Side-chain replacements in a nanobody modelled against a pyridoxamine 5'-phosphate oxidase domain protein

The target was a pyridoxamine 5'-phosphate oxidase N-terminal domain-containing protein from Actinomycetes, possibly a single domain of it: MKTFDEGAARAFLAEPHVGVLAVAADGGPPAATPLWYVAEDDGTVWLVTSPTTRKARLLPGSGAATLVVHTVSPRTRFVSVDLELTDRSPATAQESRAIASRYLSGDALEGYLQFAQDHLGEEERFTFTPTRYRFADLTM

The starting binder was a nanobody of 113 residues: QVQLQESGGGLVQPGGSLRLSCAASGTTLRLNVNGWYRQAPGKERELVASILPGGPTYYAESVEGRFTISRDNVKNTLYLQMNSLKPEDTAMYYCRDWATKSWGQGTQVTVSS

Structure prediction before any mutation:
Amino acid sequence: MKTFDEGAARAFLAEPHVGVLAVAADGGPPAATPLWYVAEDDGTVWLVTSPTTRKARLLPGSGAATLVVHTVSPRTRFVSVDLELTDRSPATAQESRAIASRYLSGDALEGYLQFAQDHLGEEERFTFTPTRYRFADLTM
Amino acid sequence: QVQLQESGGGLVQPGGSLRLSCAASGTTLRLNVNGWYRQAPGKERELVASILPGGPTYYAESVEGRFTISRDNVKNTLYLQMNSLKPEDTAMYYCRDWATKSWGQGTQVTVSS
Repeated sequence: MKTFDEGAARAFLAEPHVGVLAVAADGGPPAATPLWYVAEDDGTVWLVTSPTTRKARLLPGSGAATLVVHTVSPRTRFVSVDLELTDRSPATAQESRAIASRYLSGDALEGYLQFAQDHLGEEERFTFTPTRYRFADLTM
Repeated sequence: QVQLQESGGGLVQPGGSLRLSCAASGTTLRLNVNGWYRQAPGKERELVASILPGGPTYYAESVEGRFTISRDNVKNTLYLQMNSLKPEDTAMYYCRDWATKSWGQGTQVTVSS
């Protein structure tokens, strides 16, 4: 992956694709789960999740993760970005709305927010700084 | 008009498996949060599993590792695969679509010897 592709990688991450976050585990397969994320203009990546999830339990000890985001249509593209954990804090309602708004609108968004209020309990925001991008735009 | 129709319930022995289906019309499930609730006799409805647009899933602690929610976007149908069933899983199972706040009529699951 060439360094001049970082702009393309960041533009791709800014699109609301579902990502897979991989977090290393002690002596076994990593936690690898699909999730919603936000990529900010300054490169910051963040997500919200319940503190009881496997990824949330592993992140403090690992301090690092890899986010993979991939599409196959209209073209095959992927980004793999290595991430350093830089903050962990309670998620605010405003942050939960912001991440959901990347992926949902209208009744779907309001339905999700009611679901989250009713069932997800207190979530935490995990914030990361990217350390390395790998981007490919492949011809099928 | 939104319609959600559950099927696949029945009587099964402990340790058995069932697959529930929820066929939807009047809403597009892949665009919304959808999920399964259950209600055992004398208890309130409780969330069992849910799936978000794009695939993220959530499970109640009591079923995690045993139940799998999935969605067929072509058929507009939500599924719940239930393995390693226990008598405690006996309940009426309902699907829900959060965007329309709709419920199905339910399908009975009974786990007994």

Residues are numbered sequentially along each chain, not by an antibody scheme. All structures and outcomes described here were computed, and none was measured.

The site centered on a helical stretch of the target running from D107 to H119, which included the aromatic side chains Y112 and F115. Beside it lay a largely nonpolar surface formed by the strand residues P34 and L35 and the loop residues V18, W36, L104 and L120. The nanobody met this site with all three CDR loops and two framework residues: Y37 hydrogen-bonded to target H119, and L47 rested against target F115 and H119.

Trial 1 made the replacement V33T in CDR1, where the valine touched target Y112 and F115. The change was computed to be favorable and was carried forward. Threonine kept the contact with F115 but lost the one with Y112. It has nearly the shape of valine, with a hydroxyl in place of one methyl, which probably let it fit the same space. The contacts did not explain the gain.

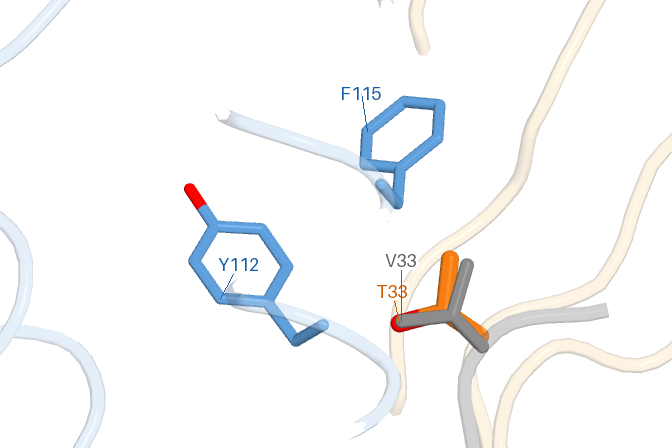
V33T is shown with target Y112 and F115, with the old side chain in gray, the new one in orange and the target's residues in blue. Throughout, dashed lines are the polar contacts of just the one model drawn; the text follows the consensus of the predictions, so the two can differ.

Trial 2 tested S50D in CDR2, at a serine lying against target F115. Predicted affinity fell sharply, and the model could not place the binder reliably. Aspartate is larger than serine and charged, and an aromatic ring probably offered it little compensation for the water it would lose on burial.

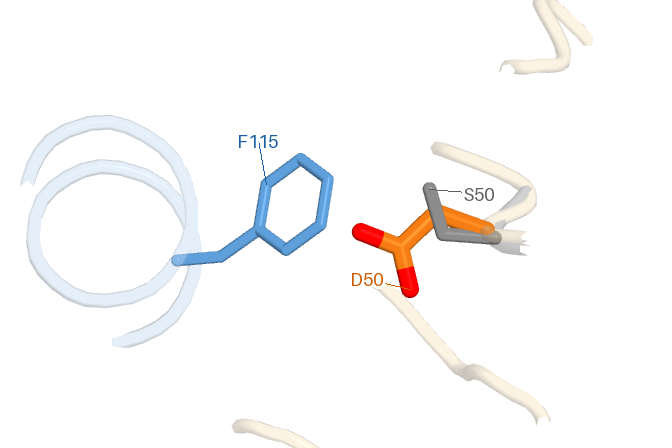
S50D, overlaid on the earlier pose, is shown beside target F115.

Trial 3 combined L31G/S50N. The CDR1 leucine only grazed target L104 and A108, while the serine met F115. The pair was predicted to destabilize the complex severely and left the binding orientation uncertain. Asparagine is about the size of aspartate, so it may have been crowded even without a charge. Glycine could also have loosened CDR1, and the two effects could not be separated.

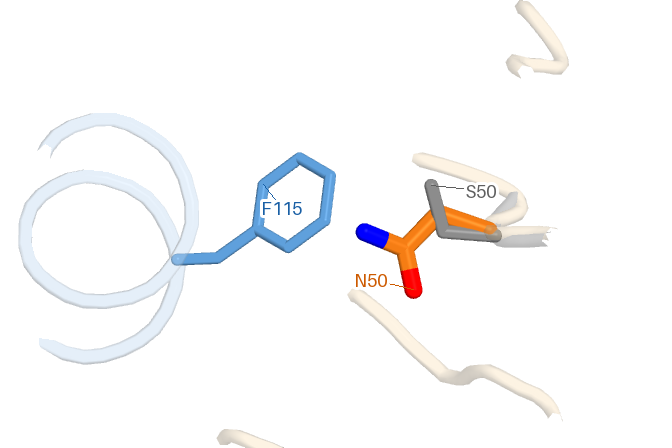
S50N, overlaid on the earlier pose, is shown beside target F115.

Trial 4 replaced the same serine next to target F115 with an aromatic residue, S50Y. This was predicted to be harmful, and no dependable pose emerged. Aromatic rings often pair well, but only where there is room, and this position seemed to have little.

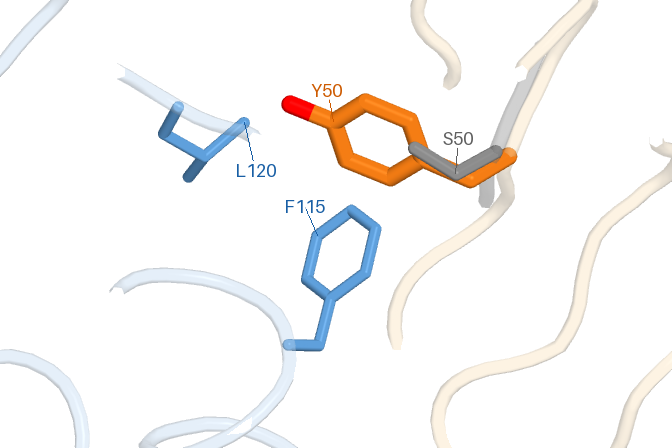
S50Y is shown with target F115 and L120.

In trial 5, P56L/W98G, the CDR2 proline had touched target P34 and L35, and the CDR3 tryptophan had spanned target G111, F115 and H119. The result was computed to be strongly unfavorable, with no trustworthy arrangement of the two proteins. A glycine in a helix leaves a shallow hollow that a broad ring can cover, so removing the tryptophan from above G111 was a plausible cause. The proline replacement may have contributed.

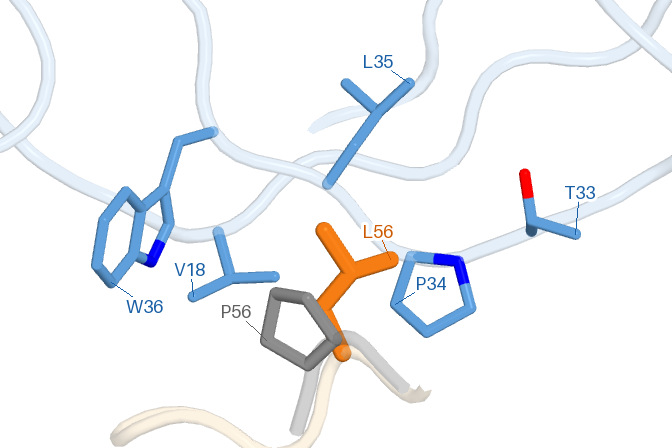
P56L, overlaid on the earlier pose, is shown with target V18, T33, P34, L35 and W36.

Trial 6 made two CDR2 replacements, L52I/Y58E. The leucine lay against target W36 and Y112, and the tyrosine against target L120. Predicted affinity fell, and the pose became doubtful. Isoleucine preserves the size and nonpolar character of leucine, whereas glutamate would bring a negative charge to a nonpolar neighbor near an acidic helix. That made Y58E the likelier cause, although it was not isolated.

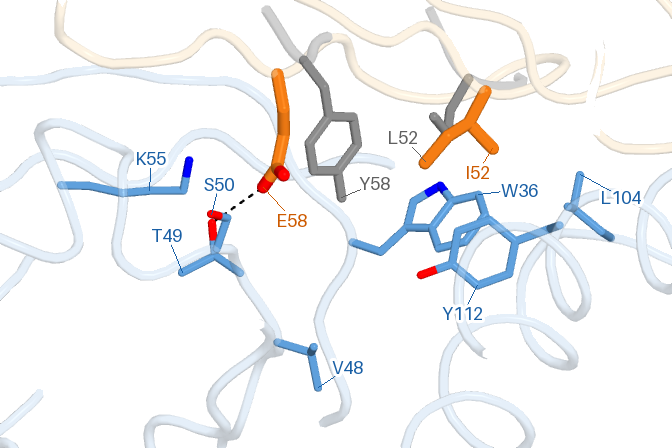
L52I/Y58E is shown with target residues including W36, L104 and Y112.

Trial 7 altered CDR3 with W98N/A99L. The tryptophan covered target G111, F115 and H119, and the alanine sat by target D107. The pair was predicted to destabilize the complex, and the binder's placement was unresolved. Asparagine could hardly cover the same surface as tryptophan, and a larger nonpolar residue next door evidently did not make up for it.

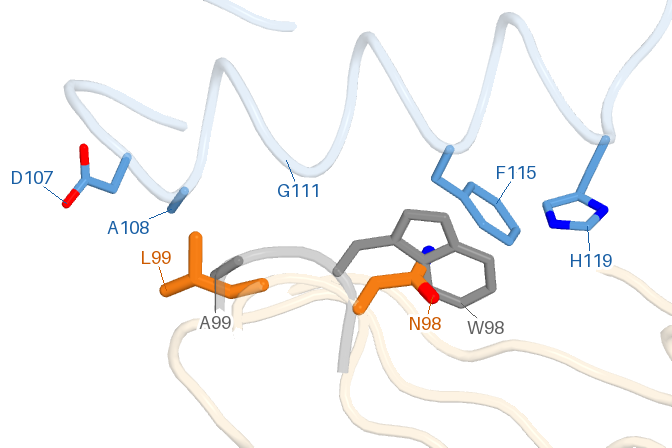
W98N/A99L is shown with target D107, A108, G111, F115 and H119.

Trial 8 introduced S50G/Y58R, at the serine touching target F115 and the tyrosine touching target L120. The combination was predicted to be helpful and became the best design so far. G50 only brushed F115, while R58 lay along that ring and hydrogen-bonded to the backbone of target H119. Binder L52 also gained contact with F115 and lost it with target W36. Glycine may have freed space around the ring, and arginine offered both a long stem for packing and a tip that donates hydrogen bonds. Neither replacement could be credited alone.

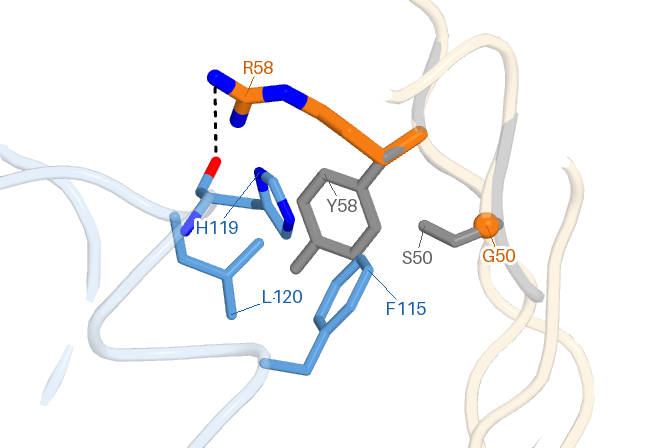
S50G/Y58R is shown with target F115, H119 and L120, with the old binder overlaid on the new pose.

Trial 9 tested G50Y, at the glycine now in light contact with target F115. Predicted affinity dropped steeply, and the model found no convincing pose. Tyrosine had now been unfavorable here in two backgrounds, which supported the inference that space was tight.

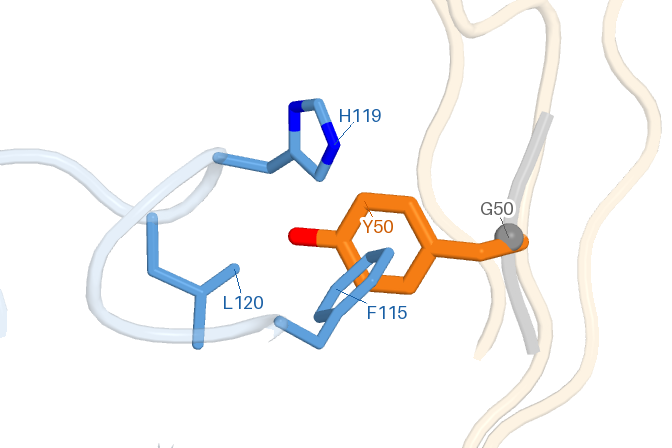
G50Y, overlaid on the earlier pose, is shown with target F115, H119 and L120.

Trial 10 paired G50H/R58M. Both original residues bordered target F115, and the arginine also bonded to the target H119 backbone. The pair was computed to be highly unfavorable, leaving the complex poorly defined. Histidine put another ring at an apparently cramped position, and the methionine side chain could not donate arginine's hydrogen bond. Either might have accounted for the loss.

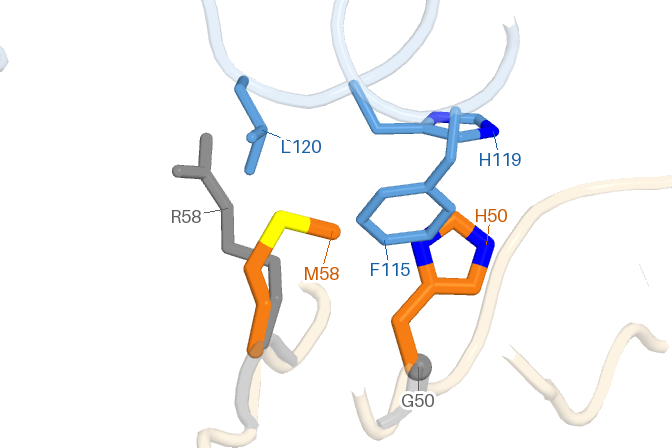
G50H/R58M, overlaid on the earlier pose, is shown with target F115, H119 and L120.

Trial 11 made P53A/R58N in CDR2. The proline rested on target L104, and the arginine engaged target F115 and H119. A large fall in affinity was predicted. A53 made only glancing contact with target W36 and L104, and N58 touched target L120 in place of the arginine's two partners. Binder W98 gained contact with H119, but this did not compensate. Both new side chains were probably too short to do the work of the old ones, and alanine may also have relaxed the loop.

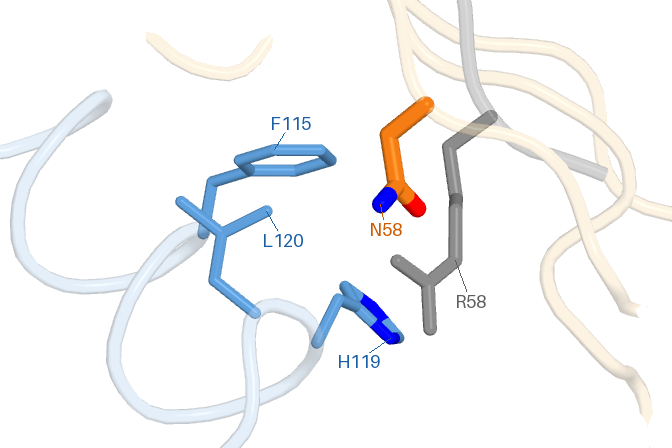
R58N is shown with target F115, H119 and L120.

Trial 12 combined G50D/A99P, at the glycine near target F115 and the alanine against target D107. These replacements were predicted to be very harmful, and no reliable pose remained. Aspartate at position 50 had already been costly alone in trial 2 and may have been sufficient here. Proline could additionally have distorted the CDR3 backbone beside W98.

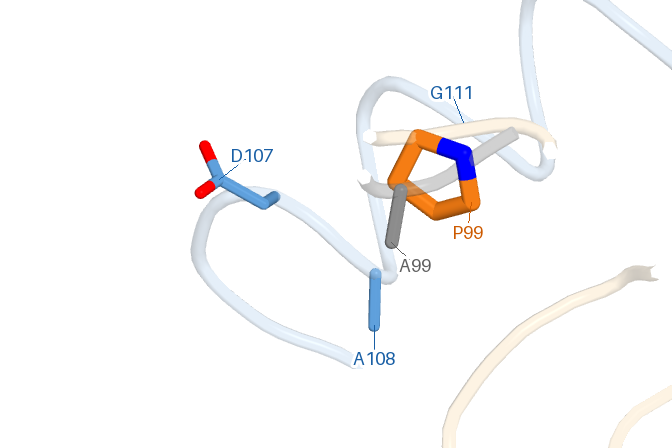
A99P, overlaid on the earlier pose, is shown with target D107, A108 and G111.

Trial 13 tested L52I alone, with the leucine now touching target Y112 and F115. The replacement was predicted to be harmless but brought no clear gain, and leucine was retained. Isoleucine kept both contacts, suggesting that either branched nonpolar shape would serve. This also pointed toward Y58E in trial 6, although the background had since changed.

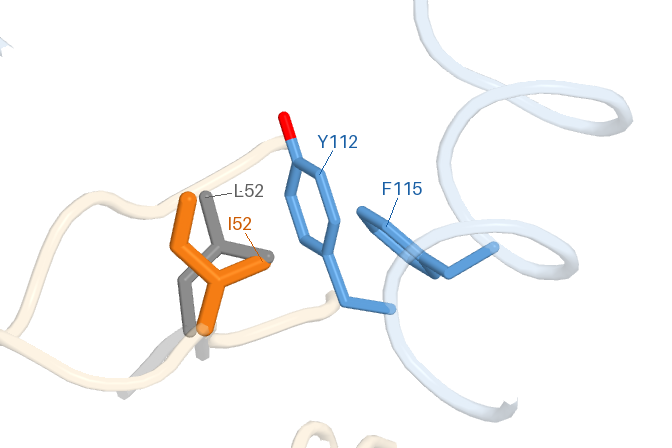
L52I is shown with target Y112 and F115.

Trial 14 made T33G/L52Y. The threonine touched target F115, and the leucine touched both target Y112 and F115. The complex was predicted to be greatly destabilized, and its geometry was uncertain. Removing one side chain and enlarging another apparently did not restore the fit. A gap at position 33, crowding at position 52, or both could have been responsible.

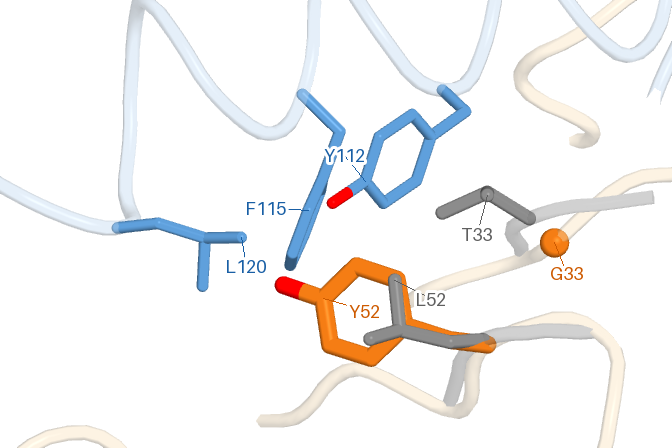
T33G/L52Y, overlaid on the earlier pose, is shown with target Y112, F115 and L120.

Trial 15 introduced G55P/P56M at two CDR2 positions that made no consistent target contact in the best design so far. Predicted affinity rose, and both replacements were kept. P55 settled against target P34, while M56 lightly touched target Y112 and L120. Moving the proline by one position may have shaped the loop to meet the target strand with a nonpolar ring, although the separate contributions were unknown.

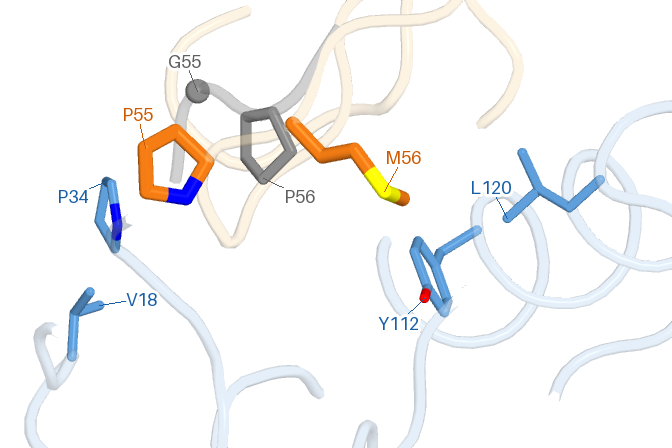
G55P/P56M is shown with target V18, P34, Y112 and L120, with the old binder overlaid on the new pose.

Trial 16 tested P53M, at a proline that now contacted target W36, L104 and Y112. It was computed to be unfavorable. Methionine kept W36 and L104 and reached target Y103, but lost Y112. Binder M56 gained contacts with target P34, L35 and W36, while binder W98 lost target Q114. The added contacts thus brought no benefit, perhaps because the flexible methionine supported the loop less well than proline.

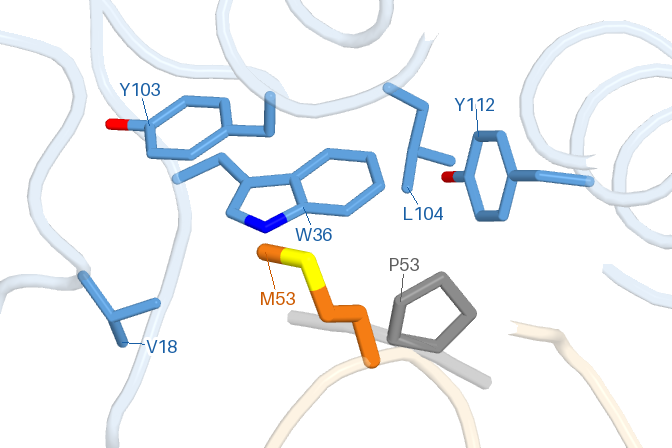
P53M is shown with target V18, W36, Y103, L104 and Y112.

Trial 17 combined L52I/P53M, where the leucine touched target Y112 and F115 and the proline touched target W36, L104 and Y112. Predicted affinity was essentially unchanged, and the pair was not adopted. I52 kept the leucine's partners and added W36, while M53 met target V18, W36 and Y103. Binder M56 and W98 changed contacts as in trial 16. Isoleucine appeared to offset the cost of methionine, possibly through its contact with W36, showing how the effect of a replacement can depend on its neighbor.

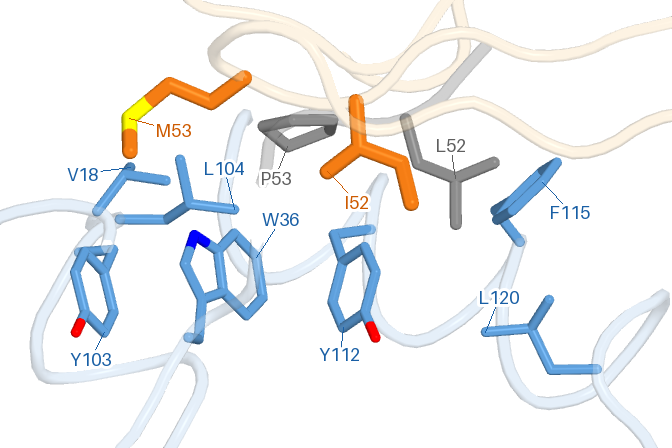
L52I/P53M is shown with target V18, W36, Y103, L104, Y112, F115 and L120.

The best design overall came from trial 15 and carried V33T/S50G/G55P/P56M/Y58R: QVQLQESGGGLVQPGGSLRLSCAASGTTLRLNTNGWYRQAPGKERELVAGILPGPMTRYAESVEGRFTISRDNVKNTLYLQMNSLKPEDTAMYYCRDWATKSWGQGTQVTVSS

Its predicted affinity was far above that of the starting nanobody, although the modelled interface was only moderately certain. In this model R58 lay against target L120, and the hydrogen bond seen in trial 8 was not evident, so that bond should not be treated as essential.

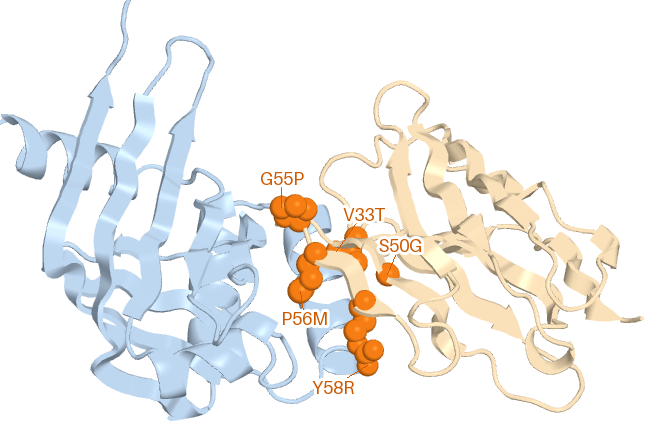
The final complex is shown with the target in pale blue, the binder in pale orange and the side chains that differ from the start as orange spheres.

Taken together, the predictions favored a binder that fitted closely around target F115 and its neighbors. Binder W98 provided a broad ring across target G111, Q114, F115, D118 and H119, with the small A99 beside target D107. Threonine at position 33 and leucine or isoleucine at 52 suited the aromatic face of the helix. Framework Y37 and L47 engaged target H119, but were never varied. Toward the edge of the site, the predictions favored proline at 53 against target W36, L104 and Y112, the P55/M56 pair with its contact to target P34, and arginine at 58 together with glycine at 50.

The clearest thing to avoid was a bulky or acidic residue at binder position 50, where only glycine and serine appeared in favorable designs. The predictions also went against shrinking W98, putting glutamate, methionine or asparagine at 58, and introducing glycine at 33 with tyrosine at 52, although all of that evidence came from paired replacements.